# Reading a nanobody interface with ribosomal protein bS20

The target is bS20, a protein of the small subunit of the bacterial ribosome. The nanobody's site lies on its helices, where a hydrophobic patch is bordered by charged and polar side chains. All structures and outcomes here are computed predictions, with no experiment behind them.

Target sequence: MANIKSQKKRNKQNEANRLRNRVVRGSTRTAVAKARTAVVEKQENSEELVLKAIIALDKAAQKGIIHKNNAARKKSHLMKKLAASKQG

Starting nanobody: EVQLVESGGGVVQPGGSLRLSCAASGFTFSDHLMSWVRQAPGKGPEWVSWWNAKVNFIYYADSVKGRFTISRDNSKNTLYLQMNSLRPEDTALYYCAKDFFLSALEDRSSQGTLVTVSS

The two are predicted to dock like this:
């Protein structure tokens, strides 16, 4: 099981995963922030930016990078803001 | 041109069940996020569920979680919402949307399908 060659390959994969996870968390945070701003400012593209943020949150949750419950809370908050912007 | 036609609404007592349908045309149904939206009298829209086809992920609002089930039949280009344990607060006009876009209602005159839950 734990021969030196197998362990080195596993360590290299773990580092690649950490880097990928950091990038996904950052891009997801950016997408959520852009969507939130667009909704608050009632930009014409707010629905499209919310869609992009939801897709990013779902993708991150599917990969286990963001906990499912945290992603659900952020999605619910975004959709409530979007709904409020359409009332007024 | 995108068209979405909702059906299956009606009057039902609290605790009852209904199954809504949304027939879709004018786009590649299997490729898009599809959502169910409801609007109660005097309130804004509420997105109650969606199916994100890009990652095959399903979302439910807390208000309906455990009672509503979204499903789709790609061979019929039809989206479904099974609604169980209905409550008076579920009373609303229900419509489906492509990619959260309410503009998909314009060709259908925004009729949706009315669900009334009352004794």
């Amino acid at each position: 099981m734990a021969n030196i060659k197998s362990q080195k390959k596993r360590n290299k994969q773990n580092e690649a995963n950490r880097l990928r996870n950091r990038v996904v968390r950052g891009s997801t945070r950016t997408a959520v922030a852009k969507a939130r701003t667009a909704v608050v400012e009632k930009q014409e593209n707010s629905e499209e930016l919310v869609l992009k943020a939801i897709i990013a949150l779902d993708k991150a949750a599917q990969k286990g990078i963001i906990h499912k419950n945290n992603a659900a809370r952020k999605k619910s908050h975004l959709m409530k803001k979007l709904a409020a912007s359409k009332q007024g | 041109e995108v068209q979405l036609v909702e059906s299956g609404g009606g009057v039902v007592q609290p605790g009852g069940s209904l199954r809504l349908s949304c027939a879709a045309s004018g786009f590649t149904f299997s490729d898009h996020l599809m959502s169910w939206v409801r609007q109660a009298p005097g309130k804004g829209p509420e997105w109650v569920s969606w199916w994100n086809a890009k990652v095959n992920f399903i979302y439910y609002a807390d208000s309906v979680k455990g009672r509503f089930t979204i499903s789709r039949d790609n061979s019929k280009n039809t989206l479904y919402l099974q609604m169980n344990s209905l409550r008076p607060e579920d009373t609303a006009l229900y419509y489906c949307a492509k990619d959260f876009f309410l503009s998909a209602l314009e060709d259908r005159s925004s009729q949706g399908t009315l669900v009334t839950v009352s004794s």

Residues are numbered sequentially along each chain, without an antibody numbering scheme. In the starting model, binder Trp47, Trp50 and Phe100 converge on target Met79 and its hydrophobic neighbours. The second of the nanobody's complementarity-determining regions, CDR2, lies around target Asp58, while CDR3 reaches target Glu47 and Leu51. Each variant is compared with the parent sequence, meaning the best design up to that point.

## The flank of CDR2 and the CDR3 loop

Y59I/D99G scores far below the starting sequence, which remains the parent. Binder Tyr59, on the strand leaving CDR2, normally rests against target Lys75 and Ser76, and binder Asp99 in CDR3 meets target Leu51. The variant cannot be placed reliably on the target. Isoleucine lacks tyrosine's reach and glycine may loosen the loop, but either mutation could be responsible.

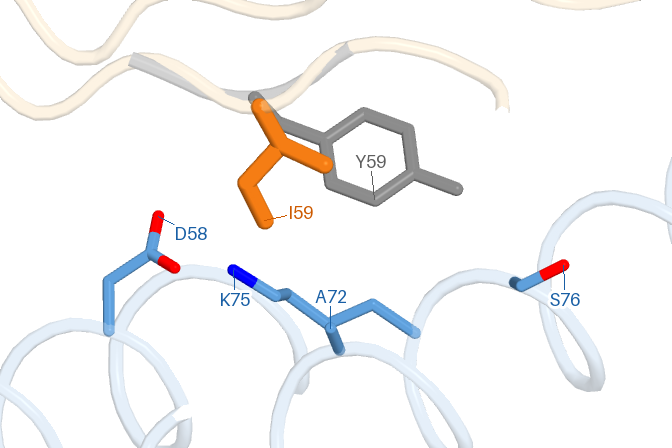
Y59I beside target Asp58, Ala72, Lys75 and Ser76, with the old side chain gray, the new one orange and target residues blue. The close-ups each come from a single predicted structure, whose polar contacts are dashed; a bond that most other predictions lack is treated as absent in the text.

F57I scores far above the starting sequence and becomes the new parent. This CDR2 position lies against target Asp58 whether it holds phenylalanine or isoleucine, so its contacts do not explain the gain. One possibility is that a compact, branched side chain fits this polar border more easily than a bulky ring.

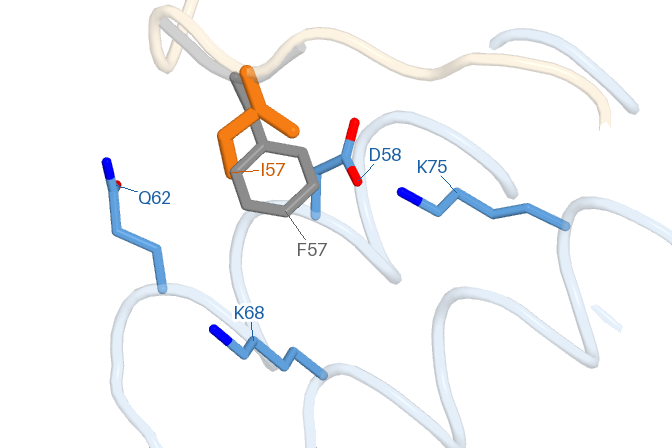
F57I with target Asp58, Gln62, Lys68 and Lys75.

With L102H, the design scores far below the parent sequence, so leucine stays. Binder Leu102 in CDR3 makes a backbone hydrogen bond to target Glu47 and leans on target Lys86, whereas histidine holds no lasting contact. Histidine has the same backbone atoms, so the lost bond suggests that its more polar side chain changes how the loop sits.

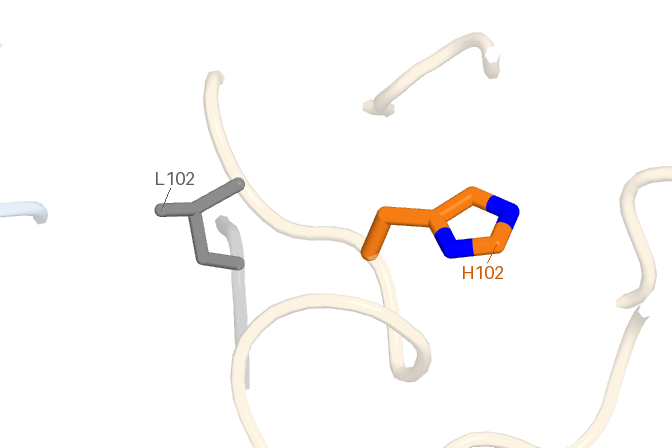
The L102H mutation in the binder, seen close up.

## Around target Asp58 and Gln62

V55Q/D99L scores far below the parent sequence and is set aside. In the parent, binder Val55 nestles against target Asp58, Lys59 and Gln62, with a backbone hydrogen bond to Gln62, while binder Asp99 touches target Leu51. The variant has no dependable binding geometry. Placing leucine beside leucine looks attractive, but Asp99 may also help shape CDR3. Its effect cannot be separated here from that of the longer, polar glutamine.

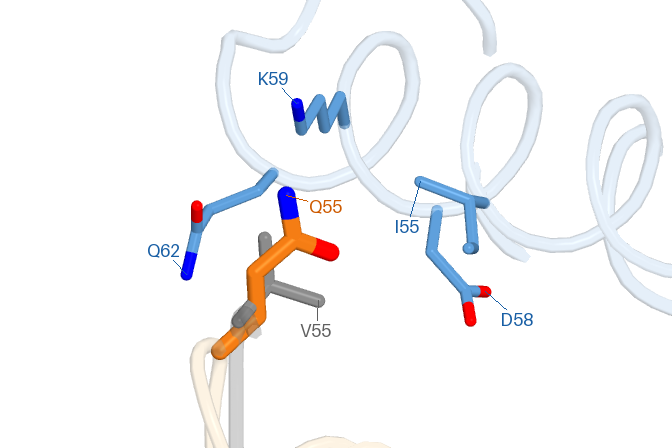
V55Q near target Ile55, Asp58, Lys59 and Gln62.

N52Y also scores far below the parent sequence. Binder Asn52 in CDR2 hydrogen-bonds to target Asp58, a natural pairing of an amide donor with a carboxylate acceptor. With tyrosine, no convincing complex emerges. Tyrosine can donate a hydrogen bond too, but its hydroxyl sits beyond a large ring, probably too far out for this partner. Asparagine is retained.

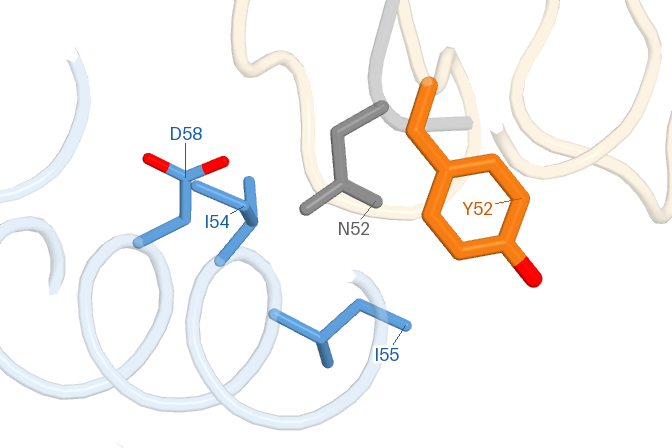
N52Y alongside target Ile54, Ile55 and Asp58.

V55E scores about level with the parent sequence, which keeps valine. The glutamate still lies against target Asp58 and Lys59 and preserves the backbone hydrogen bond to Gln62, although the packing against Gln62 goes. A backbone bond can survive a change of side chain if the loop stays in place. Any repulsion from target Asp58 may also be offset by the positive charge of Lys59.

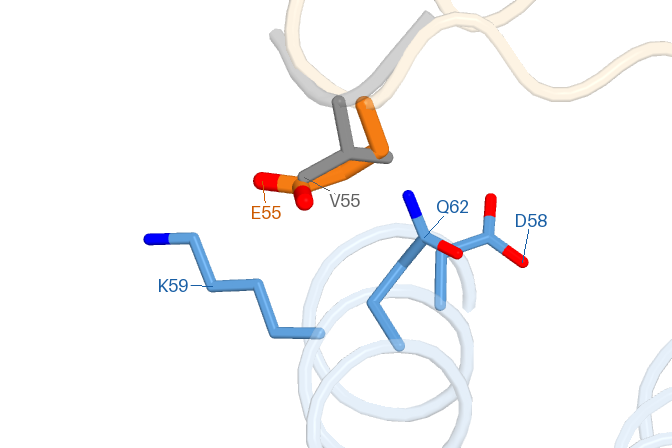
V55E with target Asp58, Lys59 and Gln62.

## The helix face at target Glu47 and Leu51

F101V/L102F scores above the parent sequence, and both mutations are carried forward alongside F57I. Binder Phe101 lies against target Glu47 and Glu48, whereas the smaller valine only grazes Glu47. At binder position 102, phenylalanine keeps the backbone hydrogen bond to target Glu47 but gives up leucine's contact with Lys86. Meanwhile, the unchanged binder Phe100 gains a contact with target Val50.

Moving the ring along by one residue may let CDR3 settle more snugly on the hydrophobic patch. Neither mutation is tested alone, so the gain belongs to the pair.

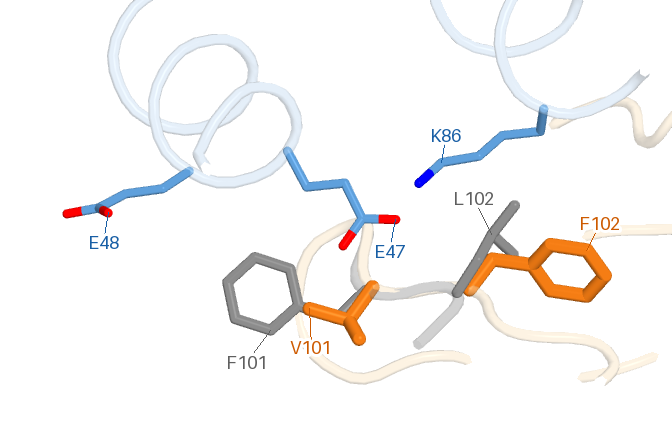
F101V/L102F near target Glu47, Glu48 and Lys86.

For L33V, the outcome is roughly a tie with the parent sequence, and leucine is kept. Binder Leu33 in CDR1 touches target Leu51, and valine reaches both Leu51 and Ile55. Elsewhere, binder Pro45 picks up target Ala83, while binder Phe100 loses target Val50. These shifts plausibly cancel out, a reminder that an added contact need not improve the whole interface.

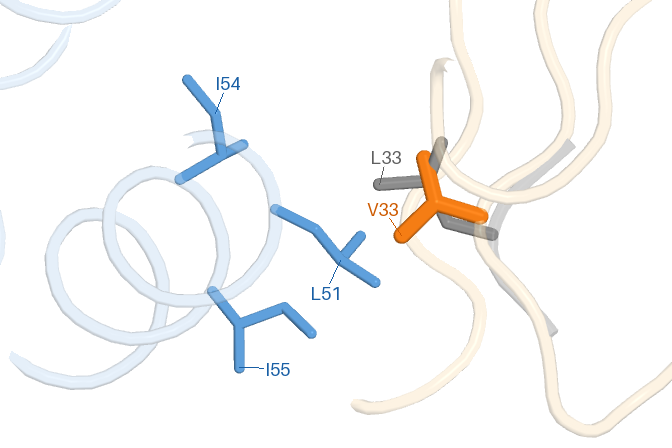
L33V facing target Leu51, Ile54 and Ile55.

## The strands facing target Lys75 and Met79

The double mutation N52D/Y59R scores far below the parent sequence and is dropped. It alters both binder Asn52, the hydrogen-bond partner of target Asp58, and binder Tyr59, which lies on target Lys75 and Ser76. The variant's position on the target is uncertain. Charge repulsion is a reasonable suspect at either site, since the parent's geometry would put aspartate beside aspartate and arginine beside lysine.

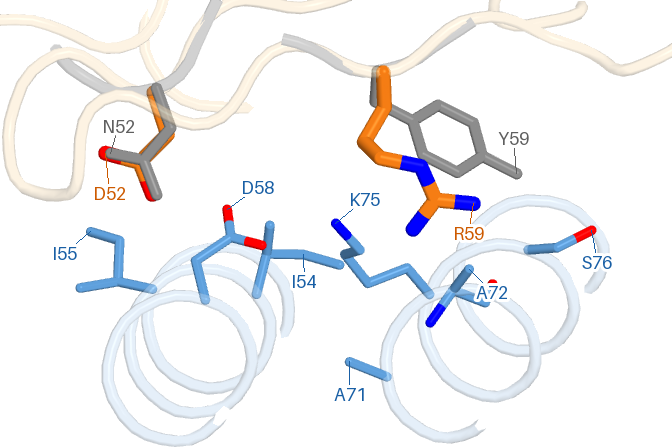
N52D/Y59R with nearby target residues, including Ile54, Asp58, Lys75 and Ser76.

W50S/Y59M likewise scores far below the parent sequence, which stays unchanged. Binder Trp50, at the start of CDR2, spans target Ile54, Lys75 and Met79, with binder Tyr59 beside it on Lys75 and Ser76. Without these rings, the model finds no trustworthy arrangement of the two proteins. Serine could cover little of the surface that tryptophan does, but this variant cannot show what each mutation costs.

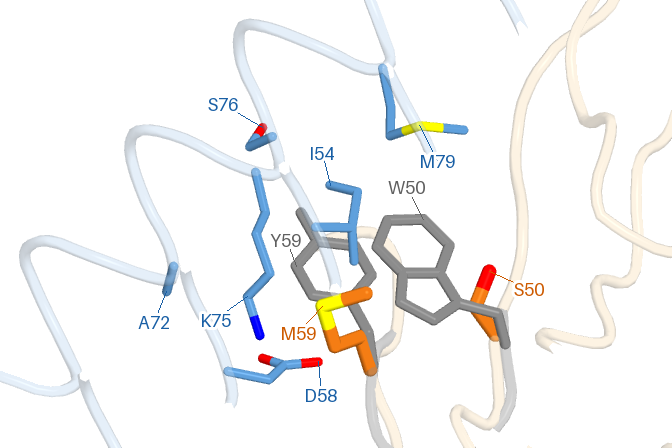
W50S/Y59M among target Ile54, Asp58, Ala72, Lys75, Ser76 and Met79.

On its own, W50L scores far below the parent sequence, so tryptophan remains. Leucine keeps the contact with target Met79 but no longer reaches Ile54 or Lys75. The effects spread along CDR2: binder Lys54 leaves target Ile55, and binder Val55 loses both its contact with target Lys59 and its backbone bond to Gln62. New packing of binder Asn52 on target Asp58 and binder Tyr59 on target Met79 does not compensate. Hydrophobicity alone seems insufficient here, and the breadth of the tryptophan ring probably helps seat the neighbouring loop.

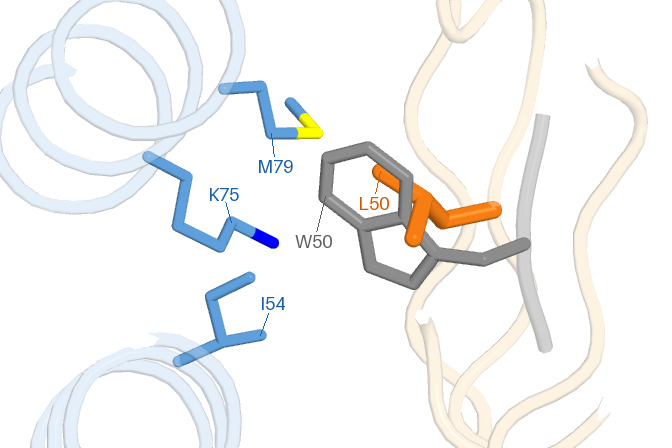
W50L opposite target Ile54, Lys75 and Met79.

I57L/Y59M scores far below the parent sequence and is not kept. The parent's Ile57 meets target Asp58 and its Tyr59 meets target Lys75 and Ser76, but the variant is placed too uncertainly for its contacts to be read. Leucine differs from isoleucine only in branching, which makes the lost ring the more tempting explanation, though a double mutation cannot establish that.

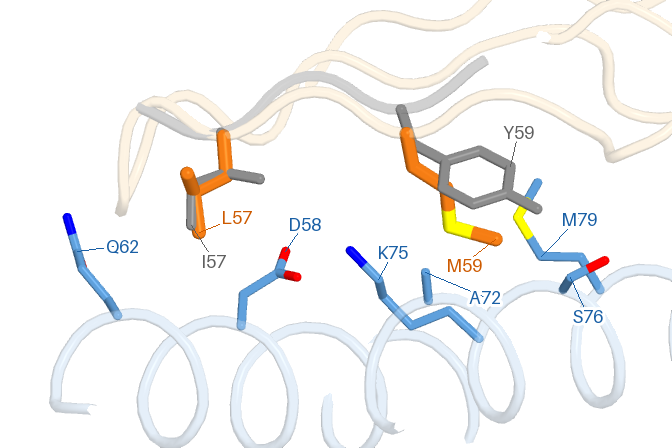
I57L/Y59M with target Asp58, Gln62, Ala72, Lys75, Ser76 and Met79.

Y59M alone scores far below the parent sequence too, and tyrosine stays. The packing against target Lys75 and Ser76 again gives way to an unreliable model of the complex. This mutation is therefore enough to account for the drop in both double variants containing it, although that does not show W50S or I57L to be harmless. A flat, rigid ring may support the long lysine side chain in a way that flexible methionine cannot. The variants carrying isoleucine or arginine here are consistent with that reading.

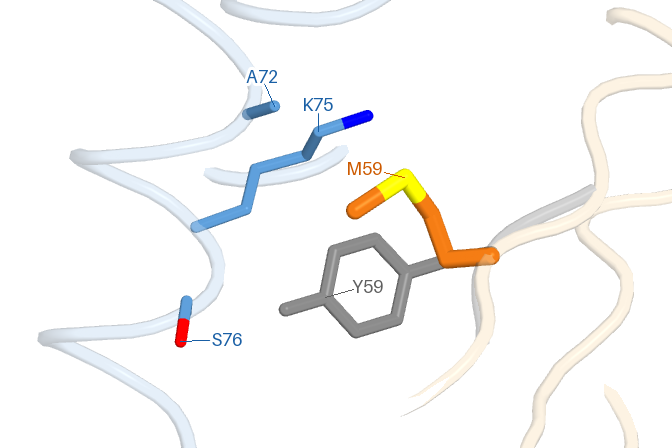
Y59M next to target Ala72, Lys75 and Ser76.

## CDR3 over the hydrophobic patch

With D99L/V101L, the design scores far below the parent sequence, and neither mutation is adopted. In the parent, binder Asp99 rests on target Leu51 and binder Val101 just brushes target Glu47. The variant finds no well-defined seat on the target. Every variant that replaces Asp99 fares poorly, which hints at a role in loop shape, but each also carries a second mutation.

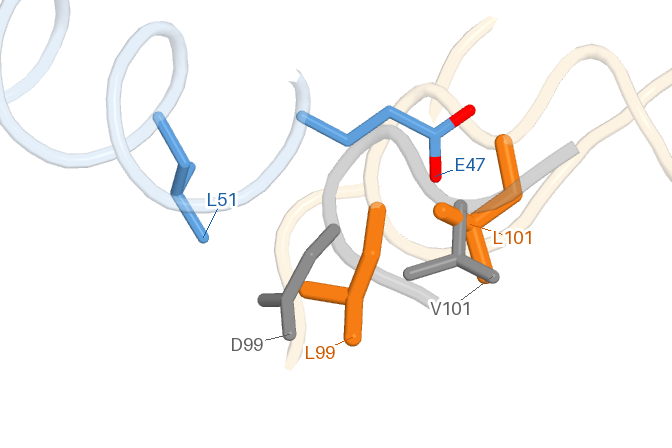
D99L/V101L beside target Glu47 and Leu51.

F100M/F102H scores far below the parent sequence and is set aside. Binder Phe100 covers target Val50, Leu51, Ile54 and Met79, and methionine retains all but Val50. At binder position 102, histidine loses the backbone hydrogen bond to target Glu47 and only skims Glu48. Binder Lys54 also parts from target Ile55. The histidine echoes L102H, so the drop cannot be pinned on methionine.

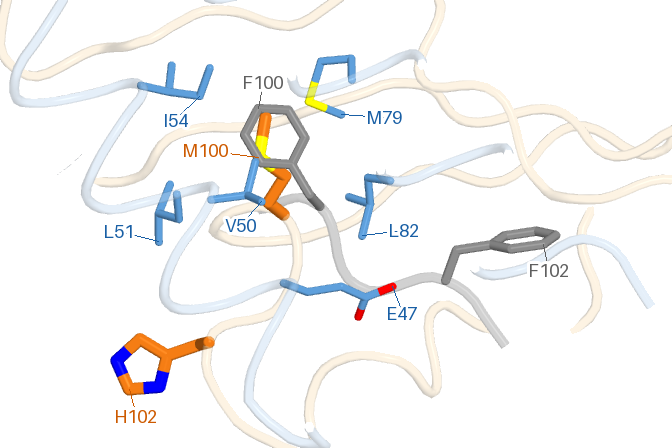
F100M/F102H with target Glu47, Val50, Leu51, Ile54, Met79 and Leu82.

The single mutation F100I scores far below the parent sequence, leaving phenylalanine in place. Isoleucine still touches target Leu51 and Met79 but misses Val50 and Ile54. Other loops suffer as well: binder Leu33 loses target Leu51, binder Lys54 loses target Ile55, and binder Val55 loses its backbone bond to target Gln62. A new backbone hydrogen bond from binder Ser103 to target Glu47 does not make up the difference. The same substitution that helps at position 57 hurts here, probably because this ring fills a broad hydrophobic surface and steadies the contacts around it.

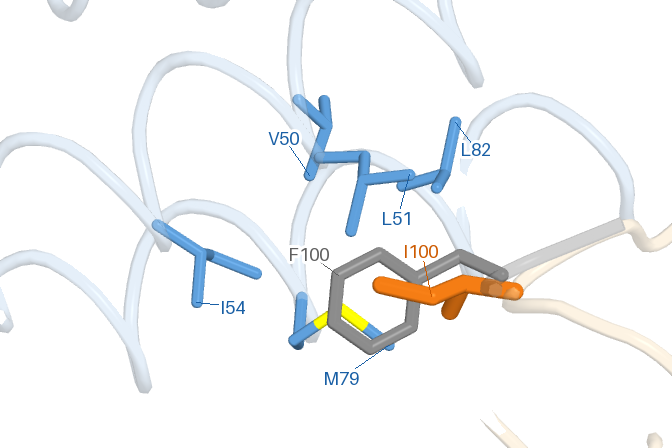
F100I among target Val50, Leu51, Ile54, Met79 and Leu82.

## The interface as a whole

The best design carries F57I/F101V/L102F. It scores far above the starting sequence, and its interface is predicted with confidence.

Final nanobody: EVQLVESGGGVVQPGGSLRLSCAASGFTFSDHLMSWVRQAPGKGPEWVSWWNAKVNIIYYADSVKGRFTISRDNSKNTLYLQMNSLRPEDTALYYCAKDFVFSALEDRSSQGTLVTVSS

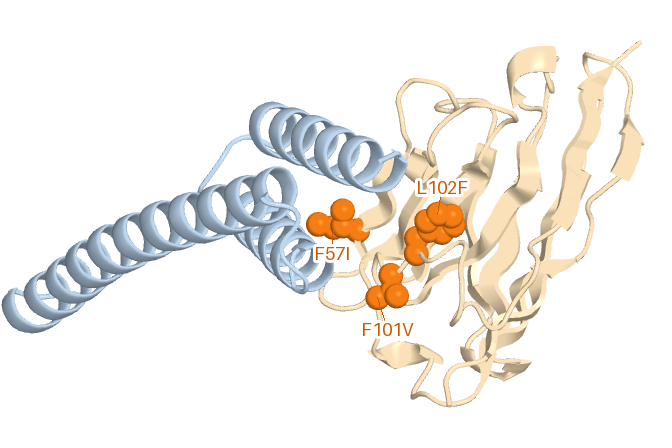
The whole final complex, with the target pale blue, the binder pale orange and the F57I/F101V/L102F side chains as orange spheres.

The predictions favor a binder with large aromatic side chains over the target's hydrophobic patch. Binder Trp50 and Phe100 share target Ile54 and Met79, and smaller aliphatic replacements do much worse. Binder Tyr59 extends this surface to target Lys75 and Ser76. Binder Trp47 also covers target Met79, Leu82 and Ala83, although no variant tests it.

Around that core, the predictions favor a short hydrogen-bond donor, Asn52, facing target Asp58, and isoleucine over phenylalanine at binder position 57. In CDR3 they favor Val101 paired with Phe102, with the backbone bond to target Glu47 intact. There is some latitude at binder positions 33 and 55, where valine and glutamate respectively make little difference.

For predicted binding, the changes to avoid are removing the rings at binder positions 50, 59 and 100, crowding position 52, and placing histidine at 102. Asp99 is best retained too, though the evidence for it comes only from double mutations.